# Editing an antibody against a small zinc finger protein

Our target was the small CPxCG-related zinc finger protein from Desulfovibrionaceae.

Target sequence: MADATTIILGGVECDYDPQTKTALVYCANCSERNEVEVWLSEDGLAEYAGFVCEKCGYFNTPEG

Starting antibody Fv, with heavy and light chains each numbered sequentially: VH: QVQLQQSGAEVKKPGESLKISCEASGYDLTNLRIGWVRQMPGKGLEWMGIIKPALGAKRYSPPFQGQVTITADRSITTAYLEWSSLKASDTAMYYCARVVFGYDEPAMDPWGQGTLVTVSS VL: DIQMTQSPDSLAVSLGERATINCESSQTLLSSHQGLLFLAWYQQKPGQPPKLLISWGSKRASGVPDRFSGSGSGTSFTLTISSLQAEDVAVYYCQQTLQLPFTFGQGTRLEIK

Computed backbone of the complex, before any changes:
């Protein structure tokens, strides 16, 4: 989609694809980018359940 | 601790609308997430979706997308499950529960007491 | 979506005997770096909401008796009741807690033989 935007996740600005409802989030352990499913409020605030990094297997959690 | 109180049982006819509630009380409700689970008579538990009332952010399980509406009122930390036009197949017990994930023990705990919805002619 | 399959669908076990319930996921539920298993078990007695028994695949929730234990690897999980009590008659559900939708197994009905 040509209208990819950014959102704030855990205080960090992330690239966001509104077609897939995914954000690019960096792994806290190895810095690999991961595509993470998110859901948004009407105000554009984002939430996610956490993810296991595809590269290193580290579980990343939303830190609010 | 967190407690969840659901609205009372409902007996409805097909085509009628319905909105049931799950009110949270207790400490530190800012990060509260509420999940909805359906249990049809004699059947298992089905994940319907989740909402974070403080944000209004929500996500549905695919079979329920477009079939029900999940909303919240952040001022009273209450989640809602709403049908615009009930079907007999909506007859079920509906539970809400606090959903925990991240480094806290990921699970659903506590659960509301359930709301029985009966839809019949 | 991660699919969860329980076996058996029902079982009958004599009081004081060991009951074993299995659960299998369609994808790994293991964080390999941290060794975390994203699996929960619930007990549902007739007329009651589900009650959390186990989180993290093996950690008993507060107030859950020691006879309940959970174990597993990335895709295969077991709930064990070491010495069945009359109050353990219930339906038991596994649930994956790794990614939305947080799907449940179909349930296993446990009865006294």
């Amino acid at each position: 989609m040509a209208d990819a935007t950014t959102i704030i996740l855990g205080g960090v600005e992330c690239d966001y694809d509104p077609q897939t409802k995914t954000a690019l989030v960096y792994c806290a352990n190895c810095s690999e980018r991961n595509e993470v499913e998110v859901w948004l409020s009407e105000d554009g605030l984002a939430e996610y359940a956490g993810f296991v990094c595809e590269k290193c297997g580290y579980f990343n959690t939303p830190e609010g | 601790q967190v407690q969840l109180q659901q609205s009372g049982a409902e007996v409805k006819k097909p085509g009628e609308s319905l909105k049931i509630s799950c009110e949270a009380s207790g400490y530190d409700l800012t990060n509260l997430r509420i999940g909805w689970v359906r249990q049809m008579p004699g059947k298992g538990l089905e994940w319907m979706g989740i909402i974070k009332p403080a944000l209004g952010a929500k996500r549905y399980s695919p079979p329920f997308q477009g079939q029900v509406t999940i909303t919240a009122d952040r001022s009273i930390t209450t989640a809602y499950l709403e049908w615009s036009s009930l079907k007999a197949s909506d007859t079920a017990m509906y539970y809400c529960a606090r959903v925990v994930f991240g480094y806290d023990e990921p699970a659903m705990d506590p659960w509301g007491q359930g709301t029985l919805v009966t839809v019949s002619s | 979506d991660i699919q969860m399959t329980q076996s058996p669908d029902s079982l009958a076990v004599s009081l004081g005997e060991r009951a074993t319930i299995n659960c299998e996921s369609s994808q790994t539920l293991l964080s390999s770096h941290q060794g975390l298993l994203f699996l929960a078990w619930y007990q549902q007695k007739p007329g009651q909401p589900p009650k959390l028994l186990i989180s993290w695949g093996s950690k008993r929730a507060s107030g859950v008796p020691d006879r309940f234990s959970g174990s597993g690897s990335g895709t295969s999980f077991t709930l064990t009741i070491s010495s069945l009590q009359a109050e353990d008659v219930a339906v038991y559900y596994c649930q994956q807690t790794l990614q939305l939708p947080f799907t449940f197994g179909q349930g296993t009905r446990l009865e006294i033989k």

Every structure and binding change I describe is a computer prediction, not an experimental observation.

## Trial 1: light S32H and light F38K

We began in CDR-L1, where light S32 grazed target C56 and G57, and light F38 rested against target F59. With histidine and lysine in their places, the design ranked lower, and we kept the starting design.

No reliable pose emerged. A charged lysine may be a poor neighbor for the F59 ring, but either edit could have been responsible.

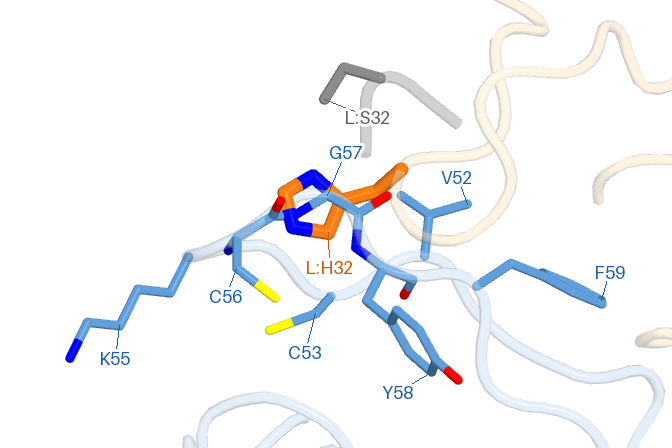
Light S32H laid onto the earlier pose near target C56 and G57, with the old side chain gray, the new one orange and target residues blue. Each close-up shows one of several predicted models, with close polar atoms joined by dashes; the description keeps to bonds found in a majority of the models.

## Trial 2: heavy K52Y and light F38W

Heavy K52, in CDR-H2, formed a salt bridge with target E47. It became tyrosine, while light F38, beside target F59, grew to tryptophan. This pair came out behind in the prediction.

The binding pose was uncertain. Lost charge and added bulk are both plausible causes, and we cannot separate them.

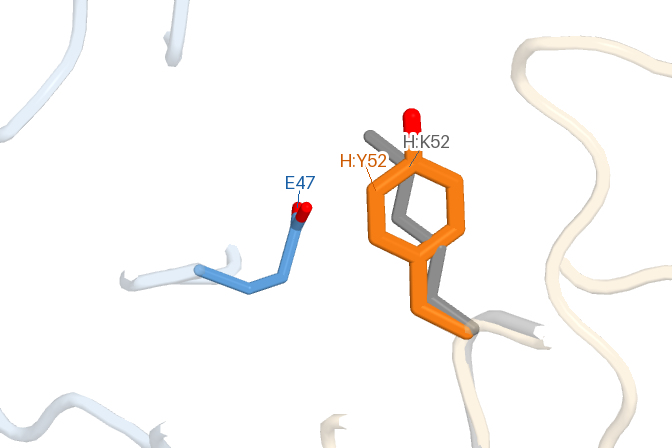
Heavy K52Y laid onto the earlier pose, with target E47.

## Trial 3: heavy K52E

Now take heavy K52 alone, and reverse the charge facing target E47. The variant ranked lower than the starting design.

Again there was no dependable pose. Glutamate would replace an attraction with a repulsion, so I infer that E47 favors a positive partner here.

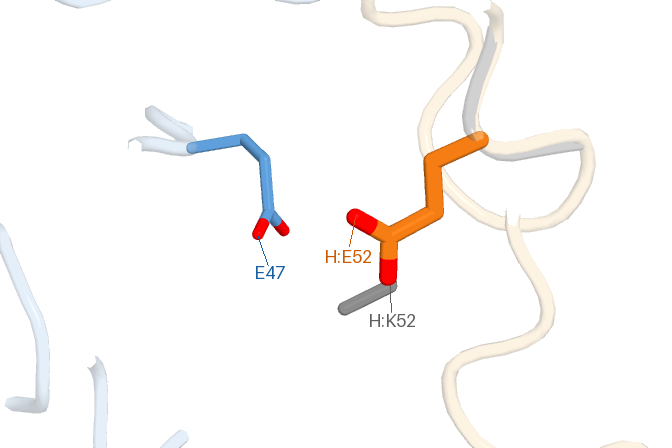
Heavy K52E beside target E47, superimposed on the earlier pose.

## Trial 4: heavy L55Y

Further along CDR-H2, heavy L55 lay against target L45. With tyrosine there, the design ranked about level, and the edit was not kept.

The tyrosine preserved the L45 contact and added a hydrogen bond, involving backbone, with target S41. Evidently an extra bond need not bring a predicted gain.

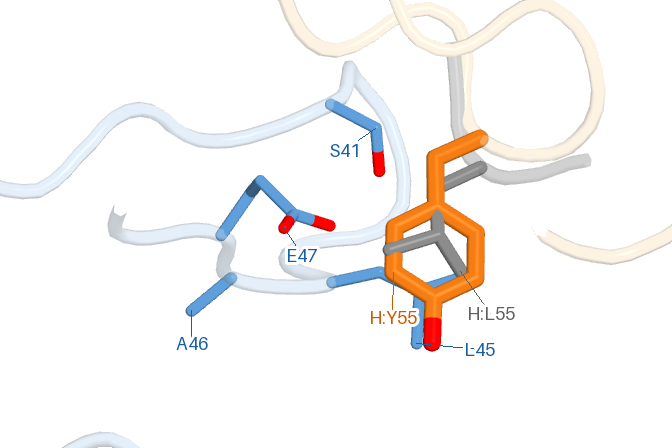
Heavy L55Y with target S41, L45, A46 and E47.

## Trial 5: light F38L

Back at target F59, the ring of light F38 gave way to a smaller leucine. This came out ahead in the prediction and became the best design so far.

Leucine still touched F59, but look at its neighbors. Light W56 now reached F59 and light F102 met target A49, while heavy Y103 stopped leaning on F59 and T61. The smaller side chain may have let the surrounding groups settle more comfortably.

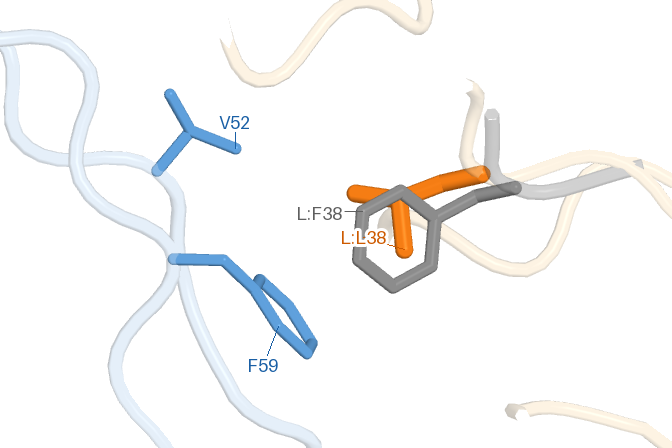
Light F38L with target V52 and F59.

## Trial 6: light L38M

That new leucine, against target F59, was next replaced by methionine. The design ranked lower, so leucine stayed.

Methionine also reached F59, but light W56 lost its hold there. Heavy A57 parted from target S41, and light L100 from target A49. Perhaps branched leucine supports this arrangement better than a longer, more flexible chain.

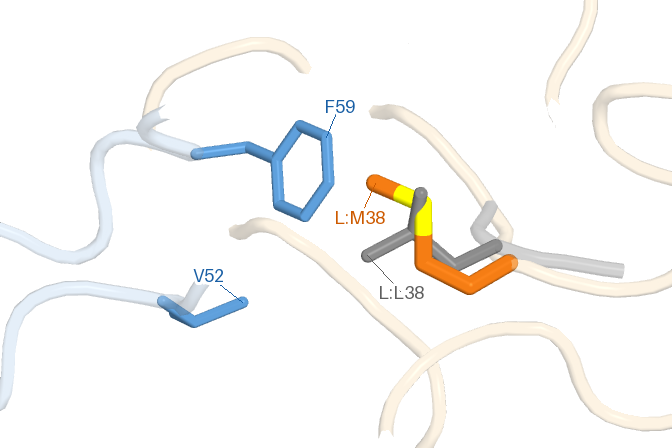
Light L38M beside target V52 and F59.

## Trial 7: heavy L55Y

Heavy L55, still against target L45, was changed to tyrosine again, now with light L38 present. This time the edit ranked higher, and it joined the best design so far.

The ring spread across target L45, A46 and E47, and that broader coverage probably helped. Notice that the same edit gave different answers in different backgrounds.

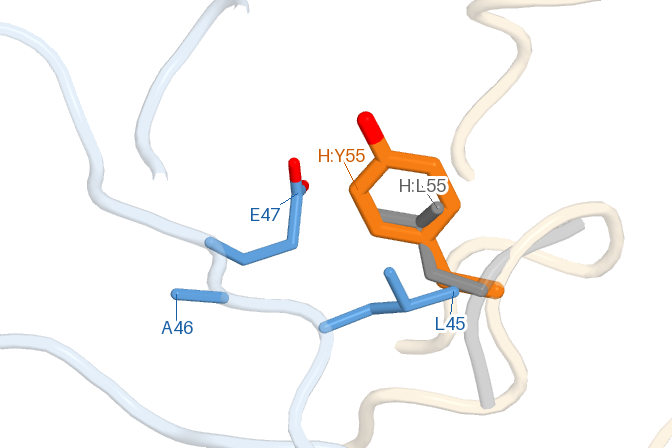
Heavy L55Y alongside target L45, A46 and E47.

## Trial 8: heavy F101Y

In CDR-H3, heavy F101 nestled among target W39, Y48, A49 and P62. Tyrosine adds only a hydroxyl to that ring. The variant came out far behind in the prediction and was dropped.

Y101 kept A49 and P62 but lost W39 and Y48, and heavy R59 no longer lay snugly against target E37. With the loop as it stood, the hydroxyl may have been hard to accommodate.

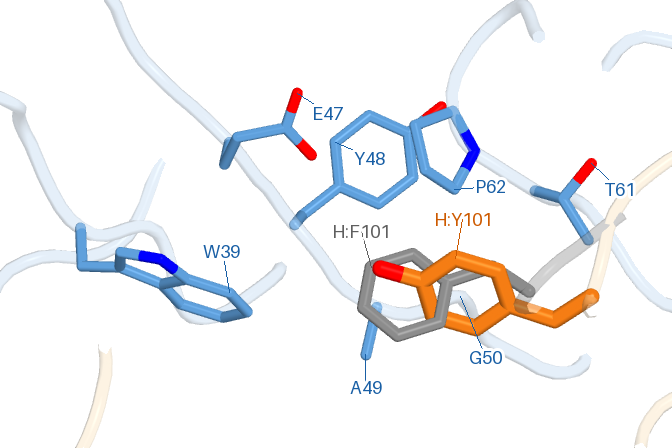
Heavy F101Y among target W39, Y48, A49 and P62.

## Trial 9: heavy Y55I and light L30F

Heavy Y55, covering target L45 through E47, became isoleucine, and light L30, which only brushed target V52, became phenylalanine. Together they ranked far lower than the best design so far.

Isoleucine reached only L45, and phenylalanine still just brushed V52. Contacts also shifted elsewhere: heavy F101 left target P62, and light S32 lost a backbone hydrogen bond to target G57. Reduced coverage at heavy 55 is one possible cause, though neither edit was isolated.

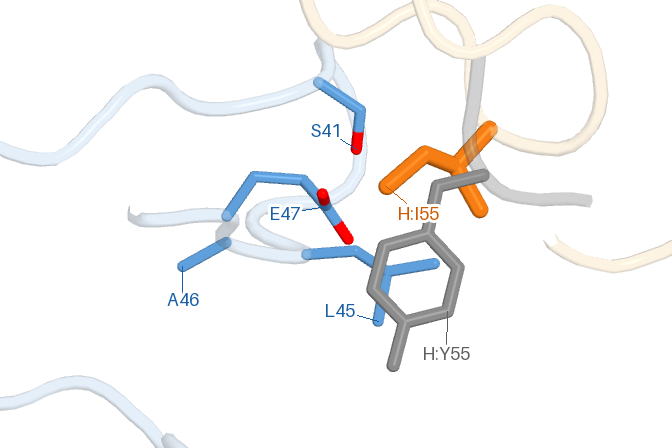
Heavy Y55I with target L45, A46 and E47.

## Trial 10: heavy K58F and heavy R59Y

Heavy K58 made only glancing contact with target W39, whereas heavy R59 lay against W39 and formed a salt bridge with target E37. Both became aromatic. The design fell far behind in the prediction.

No trustworthy pose was found. I suspect the loss of the E37 salt bridge, but the pair also removed a second positive charge facing an acidic target.

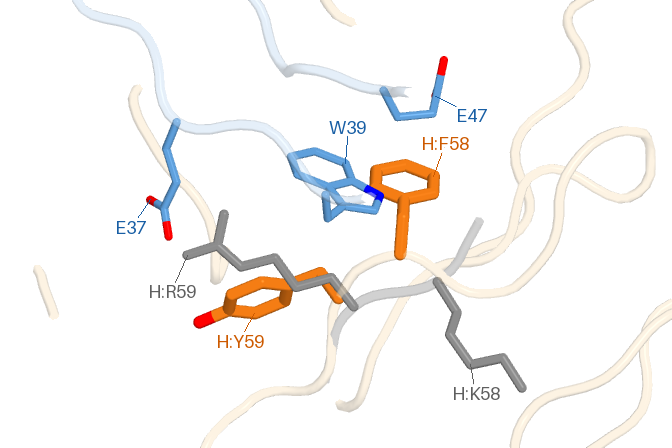
Heavy K58F and R59Y laid onto the earlier pose, with target E37, W39 and E47.

## Trial 11: light H33R

Light H33 touched target N29, G57 and Y58, with a backbone-to-backbone hydrogen bond to G57. Arginine in its place ranked lower and was not kept.

The backbone bond survived, as did contact with G57 and Y58. The N29 contact vanished, and heavy N31 left target E63. New hydrogen bonds elsewhere evidently did not compensate. The compact histidine ring may simply fit better beside N29.

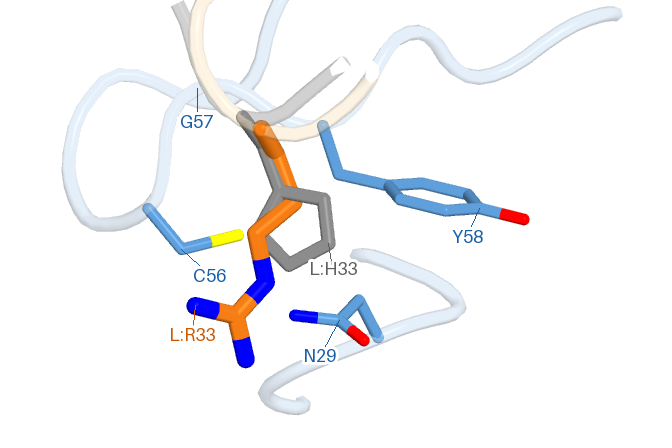
Light H33R near target N29, G57 and Y58.

## Trial 12: heavy Y55E and light L100F

Here heavy Y55, over target L45 through E47, became glutamate, and light L100, a CDR-L3 residue against target W39, became phenylalanine. The result ranked far lower.

Glutamate kept L45 but brought its negative charge close to E47. Phenylalanine lost W39 and only grazed target E37, while heavy I50 picked up contact with W39. Repulsion and a poor fit could each have contributed.

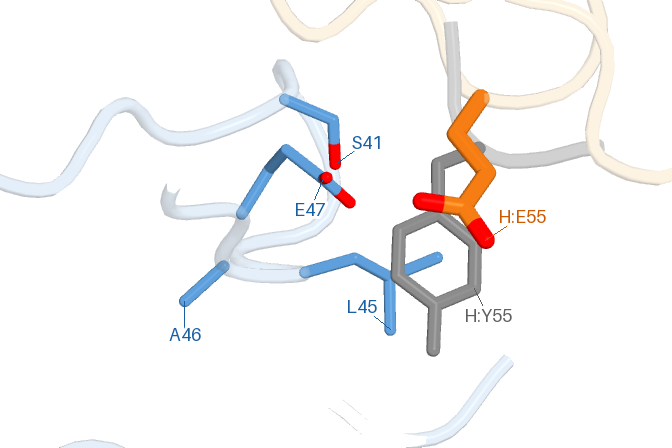
Heavy Y55E with target L45, A46 and E47.

## Trial 13: light S31D

Light S31 made a hydrogen bond to the backbone of target G57. With aspartate there, the design came out far behind in the prediction.

The pose was too uncertain to read. Serine can donate a hydrogen bond to a backbone carbonyl, whereas a charged aspartate side chain cannot, which may explain the drop.

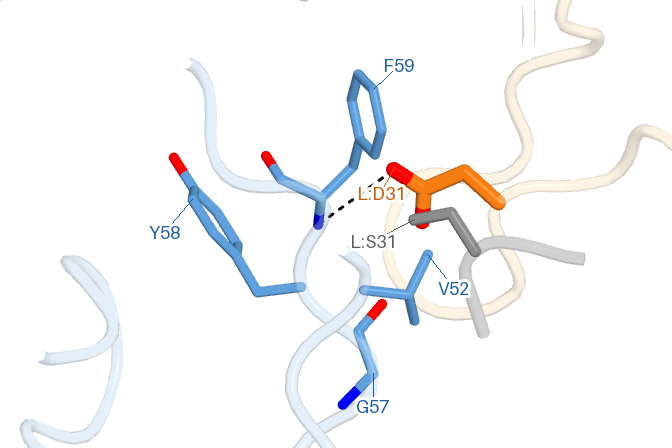
Light S31D laid onto the earlier pose near target G57, Y58 and F59.

## Trial 14: heavy F101Y and heavy D104P

Heavy F101, among target W39, Y48, A49 and P62, again became tyrosine. This time heavy D104, which had no lasting target contact, also became proline. The pair ranked higher, and both edits entered the best design so far.

Y101 now lay against target A49, T61 and P62, while proline had no lasting contact either. Compare trial 8: adding proline turned a large predicted loss into a gain. It may have stiffened CDR-H3 in a shape suited to tyrosine, or helped by removing a negative charge. Proline was never tried alone.

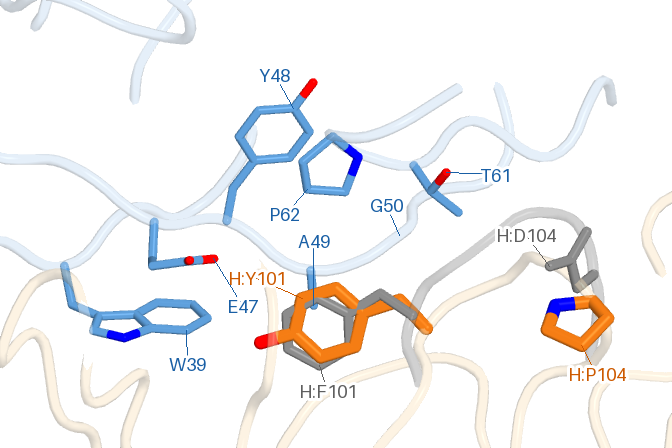
Heavy F101Y and D104P with target W39, A49, T61 and P62.

## Trial 15: light L100I

Light L100, touching target W39 and A49, was exchanged for its isomer, isoleucine. The prediction put the two designs about even, and leucine stayed.

Isoleucine kept both contacts. Around target E47, heavy R33 gained close contact while heavy K52, Y55 and A57 lost some. Light 100 apparently tolerates either branching pattern.

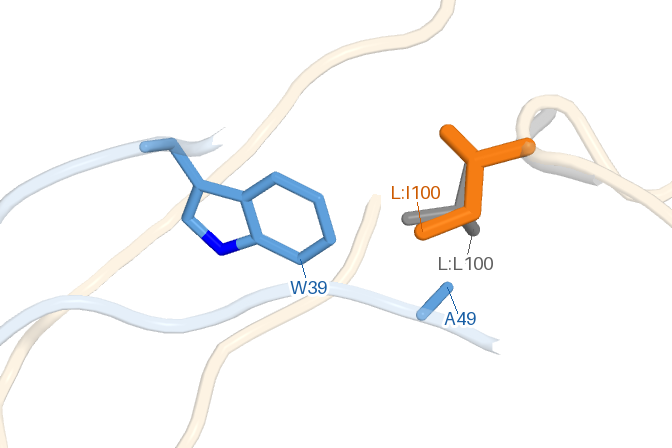
Light L100I against target W39 and A49.

## The resulting design

The overall best came from trial 14, carrying light F38L with heavy L55Y, F101Y and D104P. It ranked far higher than the starting design, with a moderately confident predicted interface.

Final sequence: VH: QVQLQQSGAEVKKPGESLKISCEASGYDLTNLRIGWVRQMPGKGLEWMGIIKPAYGAKRYSPPFQGQVTITADRSITTAYLEWSSLKASDTAMYYCARVVYGYPEPAMDPWGQGTLVTVSS VL: DIQMTQSPDSLAVSLGERATINCESSQTLLSSHQGLLLLAWYQQKPGQPPKLLISWGSKRASGVPDRFSGSGSGTSFTLTISSLQAEDVAVYYCQQTLQLPFTFGQGTRLEIK

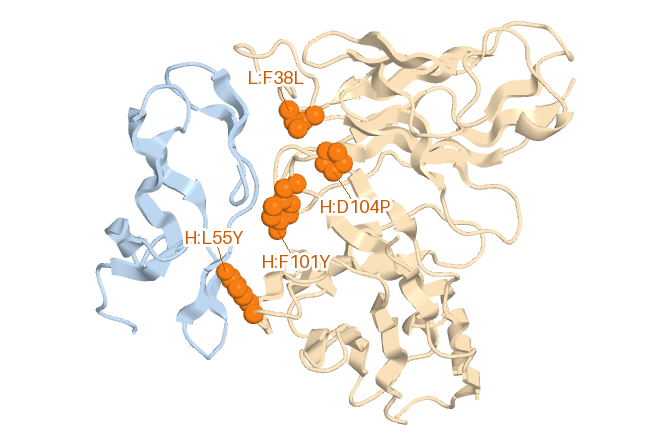
The whole final complex, with the target pale blue, the binder pale orange and side chains that differ from the start as orange spheres.

## What this target wants from a binder

So what did the predictions favor? First, positive side chains facing the target's acids: heavy K52 at E47, heavy R59 at E37, and heavy R33, which was never varied, at E47 and E63.

Second, they favored well-fitted nonpolar contacts. Target F59 suited leucine at light 38, with light W56 alongside. Target W39 and A49 accepted leucine or isoleucine at light 100. Tyrosine at heavy 55 covered target L45 and E47, and helped once light L38 was present. Tyrosine at heavy 101 suited target A49, T61 and P62, but only with proline at heavy 104.

Third, they favored keeping light S31 through Q34, which made hydrogen bonds to the target backbone at G57 and F59, with a small donor at 31 and histidine at 33.

The predictions argued against acidic residues at heavy 52 and light 31, methionine at light 38 and arginine at light 33. With less certainty, because those edits came in pairs, they also discouraged negative charge at heavy 55, giving up heavy R59, and bulkier rings at light 38 or 100.